# Fitting a minibinder to a mycobacterial immunity protein

The starting design is a 92-residue minibinder with four strands and a helix. Its target is immunity protein 10 of a polymorphic toxin system from Mycobacteriales. The binder's strands meet the target's sheet, loops and a helical face, and its helix lies along that same face.

Target sequence: MIADHTSGFAIDDLTVGPFAHGFGTTGDGRPYAFRTVRSSLRLEIYRADLTTDVPGPEDVVAVAEARVTDIDLDDERSVVALVRDMIPDAVPVEAAPDREMTTVRALLGRISSVIDGM

Starting design: SYMFILPIRWRSGGRNYLFYIQFWYESDDNILRVASFSMYDDDDDDDDDDGKRRKLKRLTVNKPFILDKYTEDEAVLKIASFIVKHMNRLLQ

In silico complex, binder last:
Amino acid sequence: MIADHTSGFAIDDLTVGPFAHGFGTTGDGRPYAFRTVRSSLRLEIYRADLTTDVPGPEDVVAVAEARVTDIDLDDERSVVALVRDMIPDAVPVEAAPDREMTTVRALLGRISSVIDGM
Amino acid sequence: SYMFILPIRWRSGGRNYLFYIQFWYESDDNILRVASFSMYDDDDDDDDDDGKRRKLKRLTVNKPFILDKYTEDEAVLKIASFIVKHMNRLLQ
């Protein structure tokens, strides 16, 4: 059974504008992130059982994309509505290859460690 | 291209902050791009039932780092310095 996307859906962080992006939680408890890419908004849904602090491409289980040519990206309500409506249309995908993303994640972990030591 | 979200907890002026830094990785060109900073209050005082974090500031930077130009050690230091510089600017 697929959960009702209008209950439990949340955006935890939203930036509006020509490079709109953000992240949140789907109605069924999965984390997601989104950003504009050219004239589209791309949304990635992550696996629910994340084992790290840093969700990344190896955690992606579904993606959606929608054109934003007719969307006012400065209008928060319009962006929220688009993001909410994209989630049920997301298509399952295989995660990015672990090797390449492990290198980037390791780099981010080292960056985080350096900052923590300050 | 791929998205990563890095949380950084940062203490300044006796207050705790939570920064979310979104990165975009362009695998074809090996570019790690710092997209934005979002700064939240991270002081967990729930006595007055006000436990929800509030977004204090954001900054969109869209700064690319071409990783092929650096050793891993150089990239770590350059990107960490860039992040700290911008976090400190947001705290001013």

All structures and outcomes here are computed, not measured, with each edit judged by how a model rates the predicted interface. Residues belong to the binder unless marked as the target's.

## The binder's sheet and helix

Q: The first candidate changes Ser1 to Asp, Phe4 to Tyr, Leu32 to Trp and Ser36 to Gln. Ser1 and Ser36 hydrogen-bond to target Arg35 and His21, respectively. Phe4 sits between a target loop and helix, and Leu32 grazes that helix. What happens?

A: The set is computed to be unfavorable. Asp1 loses the arginine contact, Tyr4 slips off target Val54, Gly56 and Met101, and Gln36 keeps its hydrogen bond. Trp32 and Tyr4 both press on target Val104 and Leu108, so crowding is possible, though no edit is isolated.

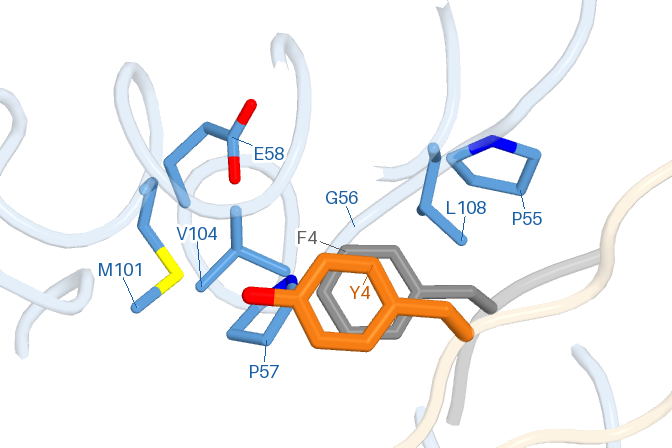
Phe4 (gray) to Tyr (orange), with target residues including Pro57, Val104 and Leu108 in blue. Each close-up shows one of several predicted models, with close polar atoms joined by dashes; a bond that most other predictions lack is treated as absent in the text.

Q: Helix residue Arg89 has no lasting contact with the target. What does Arg89 to Lys do?

A: Predicted binding is essentially unchanged, and the starting design stays. Lysine keeps the charge and likewise finds no partner.

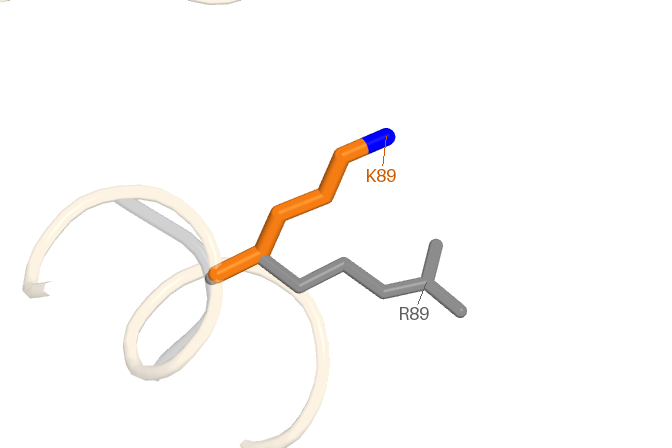
Arg89 to Lys, with no target residue near enough to draw.

Q: Phe4 to Tyr now comes with Ser27 to Lys, Thr60 to Val and Lys69 to Asp. Ser27 brushes target Glu100, Thr60 brushes target Thr15 and His21, and Lys69 is off the interface. How does this fare?

A: It is more likely to bind, by the model, and all four edits carry forward. Tyr4 hydrogen-bonds to the backbone of target Met101, and Lys27 forms a salt bridge with target Asp98. Either could help, as could valine's preference for strands.

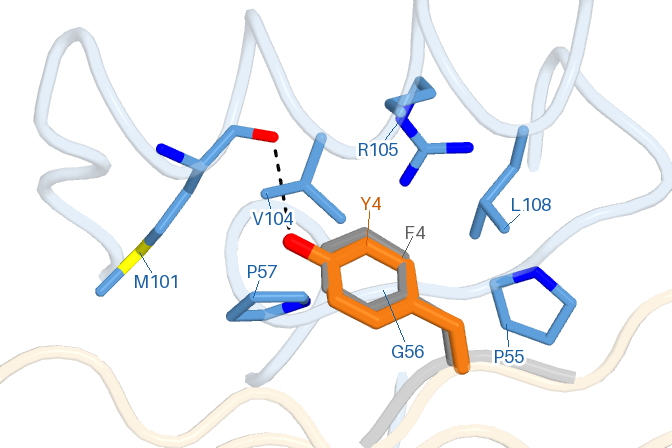
Phe4 to Tyr among target Pro57, Met101, Val104, Arg105 and Leu108.

## Loops and polar contacts

Q: Lys55 forms a salt bridge with target Asp13 and a hydrogen bond to the backbone of target Leu14. What follows from Lys55 to Phe?

A: The edit is expected to enhance affinity and joins the best design so far. Phe55 has no steady target contact, but Arg58 takes over both interactions and also hydrogen-bonds to target Thr15. Removing the lysine may free the site for a better-suited cation.

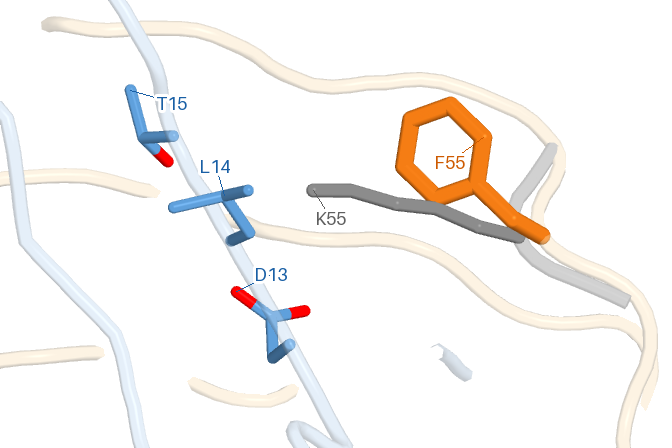
Lys55 to Phe near target Asp13, Leu14 and Thr15.

Q: Consider Ile8 to Lys, Phe23 to Glu, Tyr40 to Ala and Asp50 to Pro. Ile8 rests on target Ser112 and Ile115, and the binder's Phe23 on target Leu108. Tyr40 hydrogen-bonds to target Asp12 and Asp13, while Asp50 has no partner. What is the effect?

A: The candidate is less likely to bind, by the model. Lys8 gains hydrogen bonds to target Ser112 and a salt bridge with target Asp116, but Glu23 scarcely reaches the leucine and Ala40 loses the tyrosine's bonds. Those losses plausibly outweigh the gains.

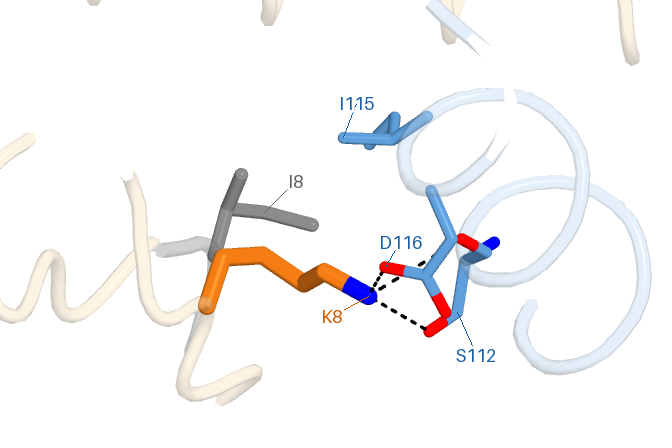
Ile8 to Lys beside target Ser112, Ile115 and Asp116.

Q: Asp46 lies in an acidic loop, with no steady hold on the target. Does Asp46 to Gly matter?

A: It is computed to be neutral and is not kept. Gly46 also stays off the interface. Tyr25 loses touch with target Glu100, apparently at little cost.

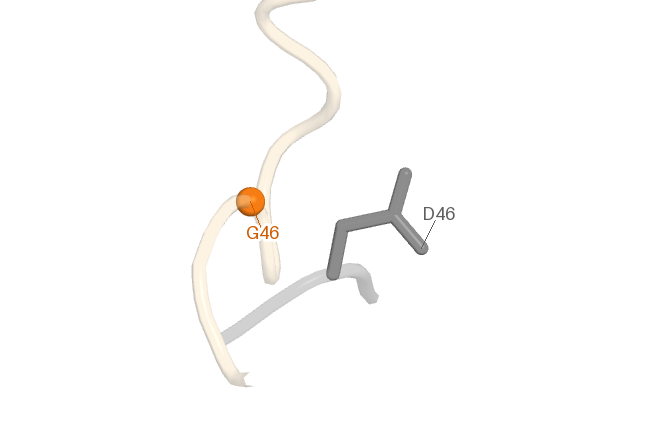
Asp46 to Gly, with the old binder laid onto the new pose and no target residue close enough to draw.

## Aromatic side chains across the sheet

Q: A candidate combines Tyr2 to Trp, Tyr4 to Trp, Arg58 to Ala and Glu72 to Leu. Both tyrosines touch target Pro57, Arg58 holds target Asp13 through Thr15, and Glu72 pairs with target Arg110. Which way does it go?

A: It is expected to reduce affinity sharply. Trp4 reaches only what tyrosine did, Trp2 loses target Met101, and Leu72 settles on target Leu107. The salt bridges from positions 58 and 72 vanish along with Arg58's hydrogen bonds, a likely part of the cost.

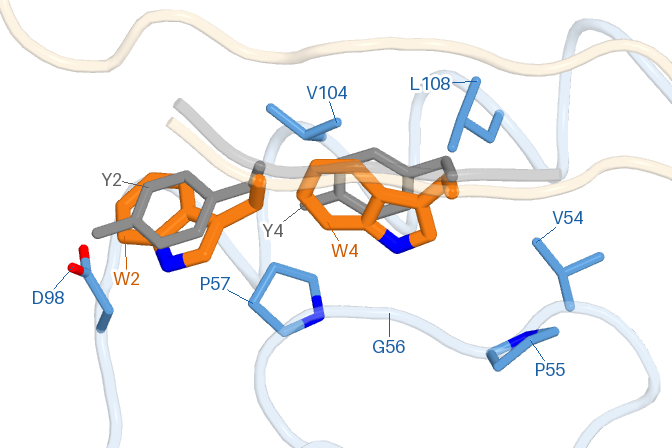
Tyr4 to Trp and Tyr2 to Trp, with target Pro57, Asp98, Val104 and Leu108.

Q: Tyr20 lies against target Phe23. What comes of Tyr20 to Arg?

A: This lone edit is computed to be unfavorable. Arg20 still touches the phenylalanine, suggesting that a flexible, charged chain suits this spot less well than an aromatic ring.

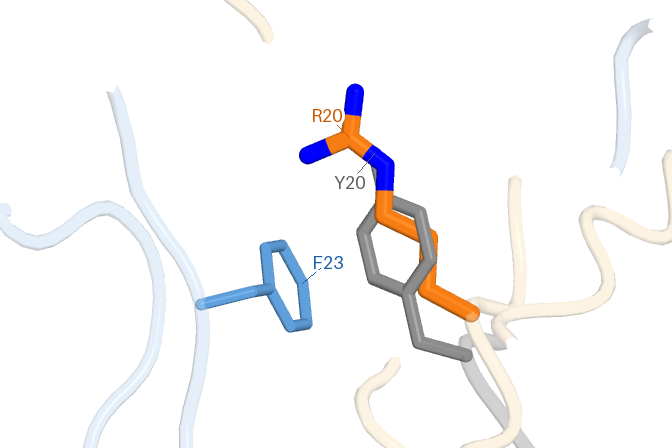
Tyr20 to Arg against target Phe23.

Q: Suppose Tyr20 to Arg is joined by Tyr4 to Phe, Trp24 to Phe and Ser38 to Asn. Tyr4 lies between the target's loop and helix, Trp24 covers target His21 and Arg35, and Ser38 hydrogen-bonds to target Asp13. What then?

A: The candidate is far less likely to bind, by the model. Phe4, Arg20 and Phe24 keep their predecessors' partners, while Asn38 touches target Asp13 and Phe23 without the hydrogen bond. The drop exceeds that for Arg20 alone, so the added edits probably contribute, even though Ile5 and Gln22 gain hydrogen bonds to the target's backbone.

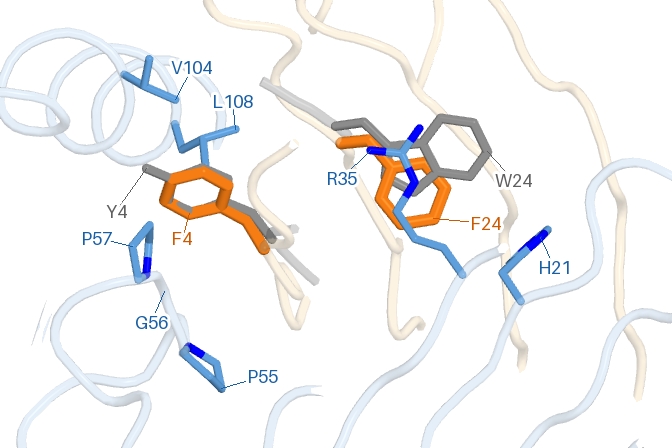
Tyr4 to Phe and Trp24 to Phe, with target His21, Arg35, Pro57 and Val104.

## Around the target's strands

Q: Loop residue Arg53 makes no persistent target contact. How does Arg53 to His compare?

A: Expected affinity stays about level, and the edit is left behind. His53 finds no partner either, which probably explains the indifference.

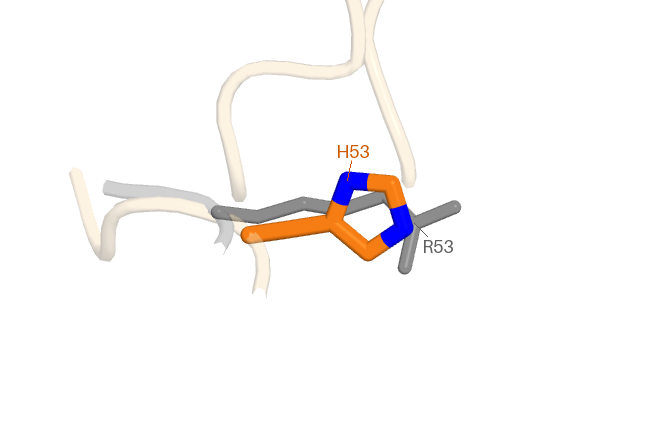
Arg53 to His, with no target residue within drawing distance.

Q: Ser38 hydrogen-bonds to target Asp13, and loop residue Asp45 is off the interface. What about Ser38 to Asn with Asp45 to Pro?

A: The pair is computed to be strongly unfavorable. Asn38 bonds to target Asp13 this time, but Arg58 loses its salt bridge there. The larger amide may disturb a closely fitted network, although proline could also distort the loop.

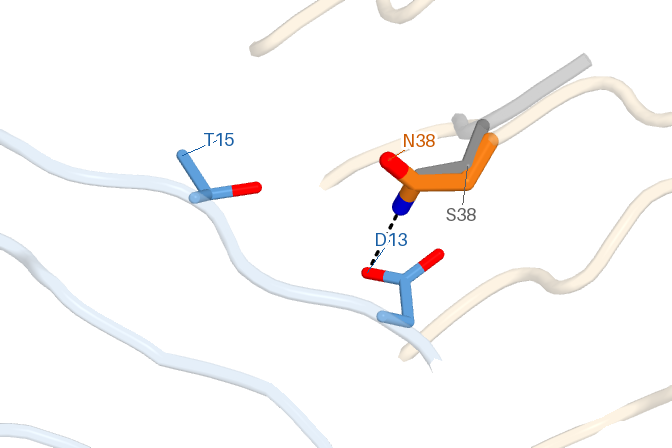
Ser38 to Asn beside target Asp13 and Thr15.

Q: Tyr25 leans on target Glu100 and Val104, and Tyr40 bonds to target Asp13 and the backbone of target Asp12. How do Tyr25 to Phe and Tyr40 to Lys perform?

A: Together they are expected to reduce affinity. Phe25 keeps only the valine contact, and Lys40 engages neither aspartate despite its charge. Position 40 is the likelier cause, since neutral candidates also lose the contact with target Glu100.

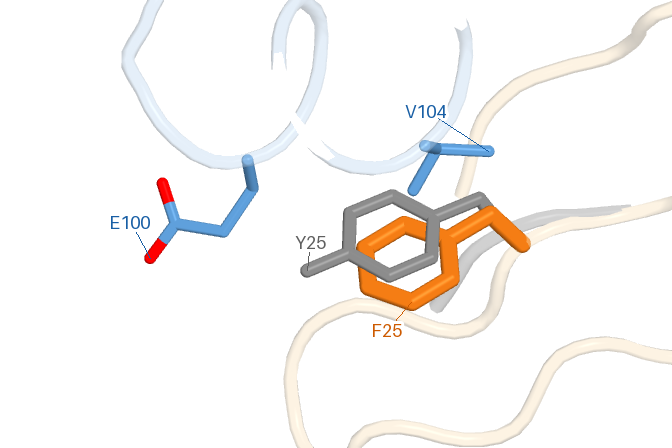
Tyr25 to Phe near target Glu100 and Val104.

Q: Met3 spreads over target Ala33, Phe34, Arg35 and Glu44, and Tyr20 meets target Phe23. What results from Met3 to Gly with Tyr20 to Arg?

A: Binding is much less likely, by the model. Arg20 keeps its neighbor, while Gly3 offers only a backbone hydrogen bond to target Tyr46. Comparison with Arg20 alone points to a further cost from glycine, probably through lost packing and a floppier strand.

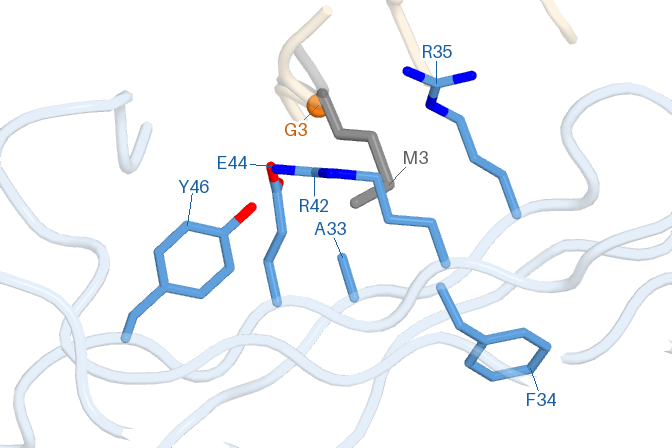
Met3 to Gly over target Ala33, Phe34, Arg35, Glu44 and Tyr46.

## Between the target's sheet and helix

Q: Tyr20 sits on target Phe23, and Leu77 just reaches target Val114. What is predicted for Tyr20 to Glu with Leu77 to Ile?

A: The pair is expected to reduce affinity greatly. Ile77 makes fuller contact with the valine, and Glu20 remains against the phenylalanine. A carboxylate on that nonpolar ring is the likely problem, in line with the cost of arginine there.

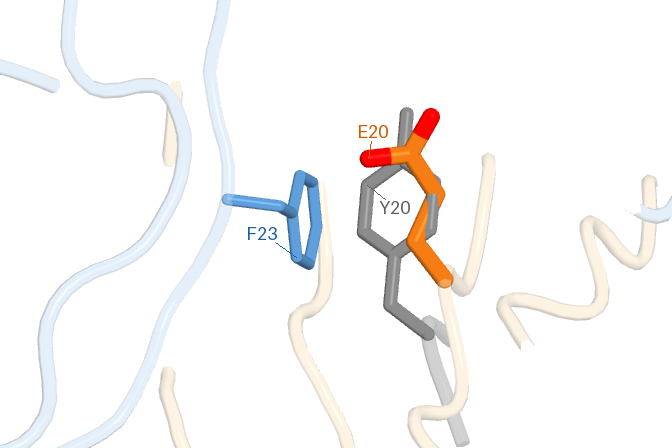
Tyr20 to Glu against target Phe23.

Q: Tyr4 nestles among target Pro57, Val104 and Leu108, and Val60 skims target Thr15. Where do Tyr4 to Phe and Val60 to Gly lead?

A: They are computed to be highly unfavorable. Phe4 retains the packing and adds target Arg105, while Gly60 loses only a marginal contact, so the contacts explain little. Glycine may loosen the strand carrying Arg58, or the tyrosine hydroxyl may matter.

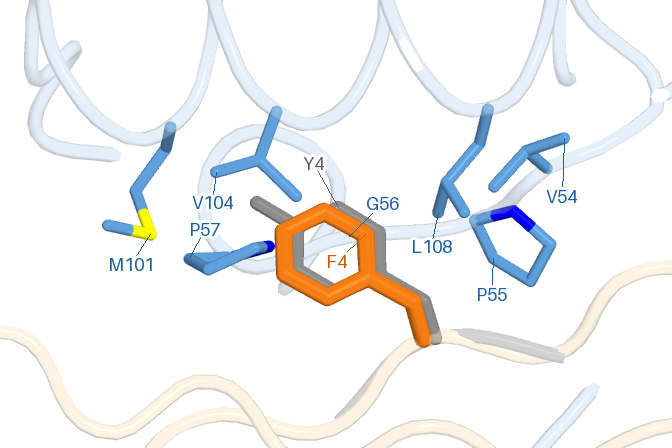
Tyr4 to Phe among target Val54, Pro57, Met101, Val104 and Leu108.

Q: The binder's Phe23 touches target Leu108, and Ser81 has no steady partner. What do Phe23 to Leu and Ser81 to Arg bring?

A: The pair is computed to be favorable, and both edits are kept. Leu23 preserves the nonpolar contact, Arg81 grazes target Met118, and Tyr2 gains a hydrogen bond to target Asp98. Leucine may fit more comfortably than the ring, but neither edit can be credited alone.

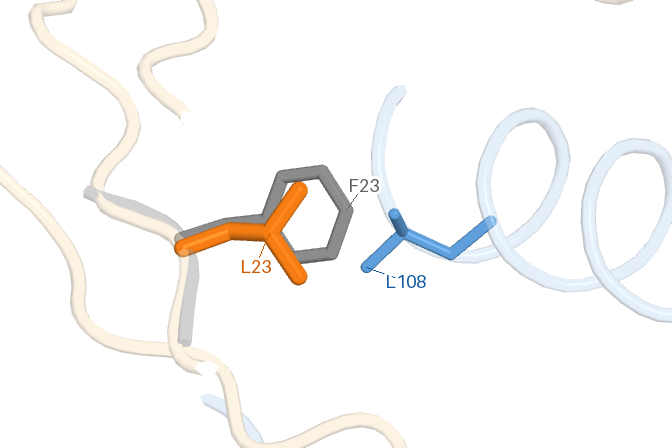
Binder Phe23 to Leu beside target Leu108.

## The whole interface

That candidate is the best overall, and by the model it is far more likely to bind than the start. It carries Phe4 to Tyr, Phe23 to Leu, Ser27 to Lys, Lys55 to Phe, Thr60 to Val, Lys69 to Asp and Ser81 to Arg.

Final design: SYMYILPIRWRSGGRNYLFYIQLWYEKDDNILRVASFSMYDDDDDDDDDDGKRRFLKRLVVNKPFILDDYTEDEAVLKIARFIVKHMNRLLQ

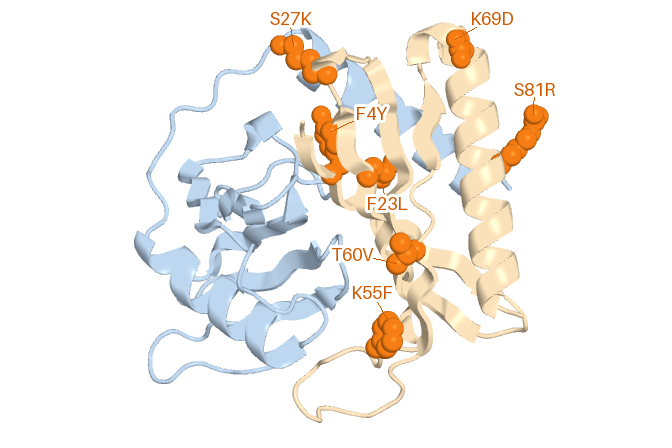
The final complex, with the target pale blue, the binder pale orange and side chains that differ from the start as orange spheres.

Along the target's helix, the predictions favor broad hydrophobic coverage: Tyr4 and Leu23 at target Leu108, with Ile8, Trp10 and the binder's helix around target Ile111, Val114 and Ile115. Opposite charges border this patch, with Lys27 facing target Asp98, and Glu72 and Asp73 facing target Arg110.

On the target's sheet, they favor a long nonpolar side chain at position 3 and an aromatic ring at position 20. Around target Asp13, the preferred arrangement is a small hydroxyl at 38, tyrosine at 40 and arginine at 58, without a competing lysine at 55.

The predictions argue against charge at position 20. Less certainly, because those edits come in groups, they also discourage glutamate at 23, asparagine at 38 and glycine in the strands. Lone edits at 46, 53 and 89, all off the interface, make little computed difference.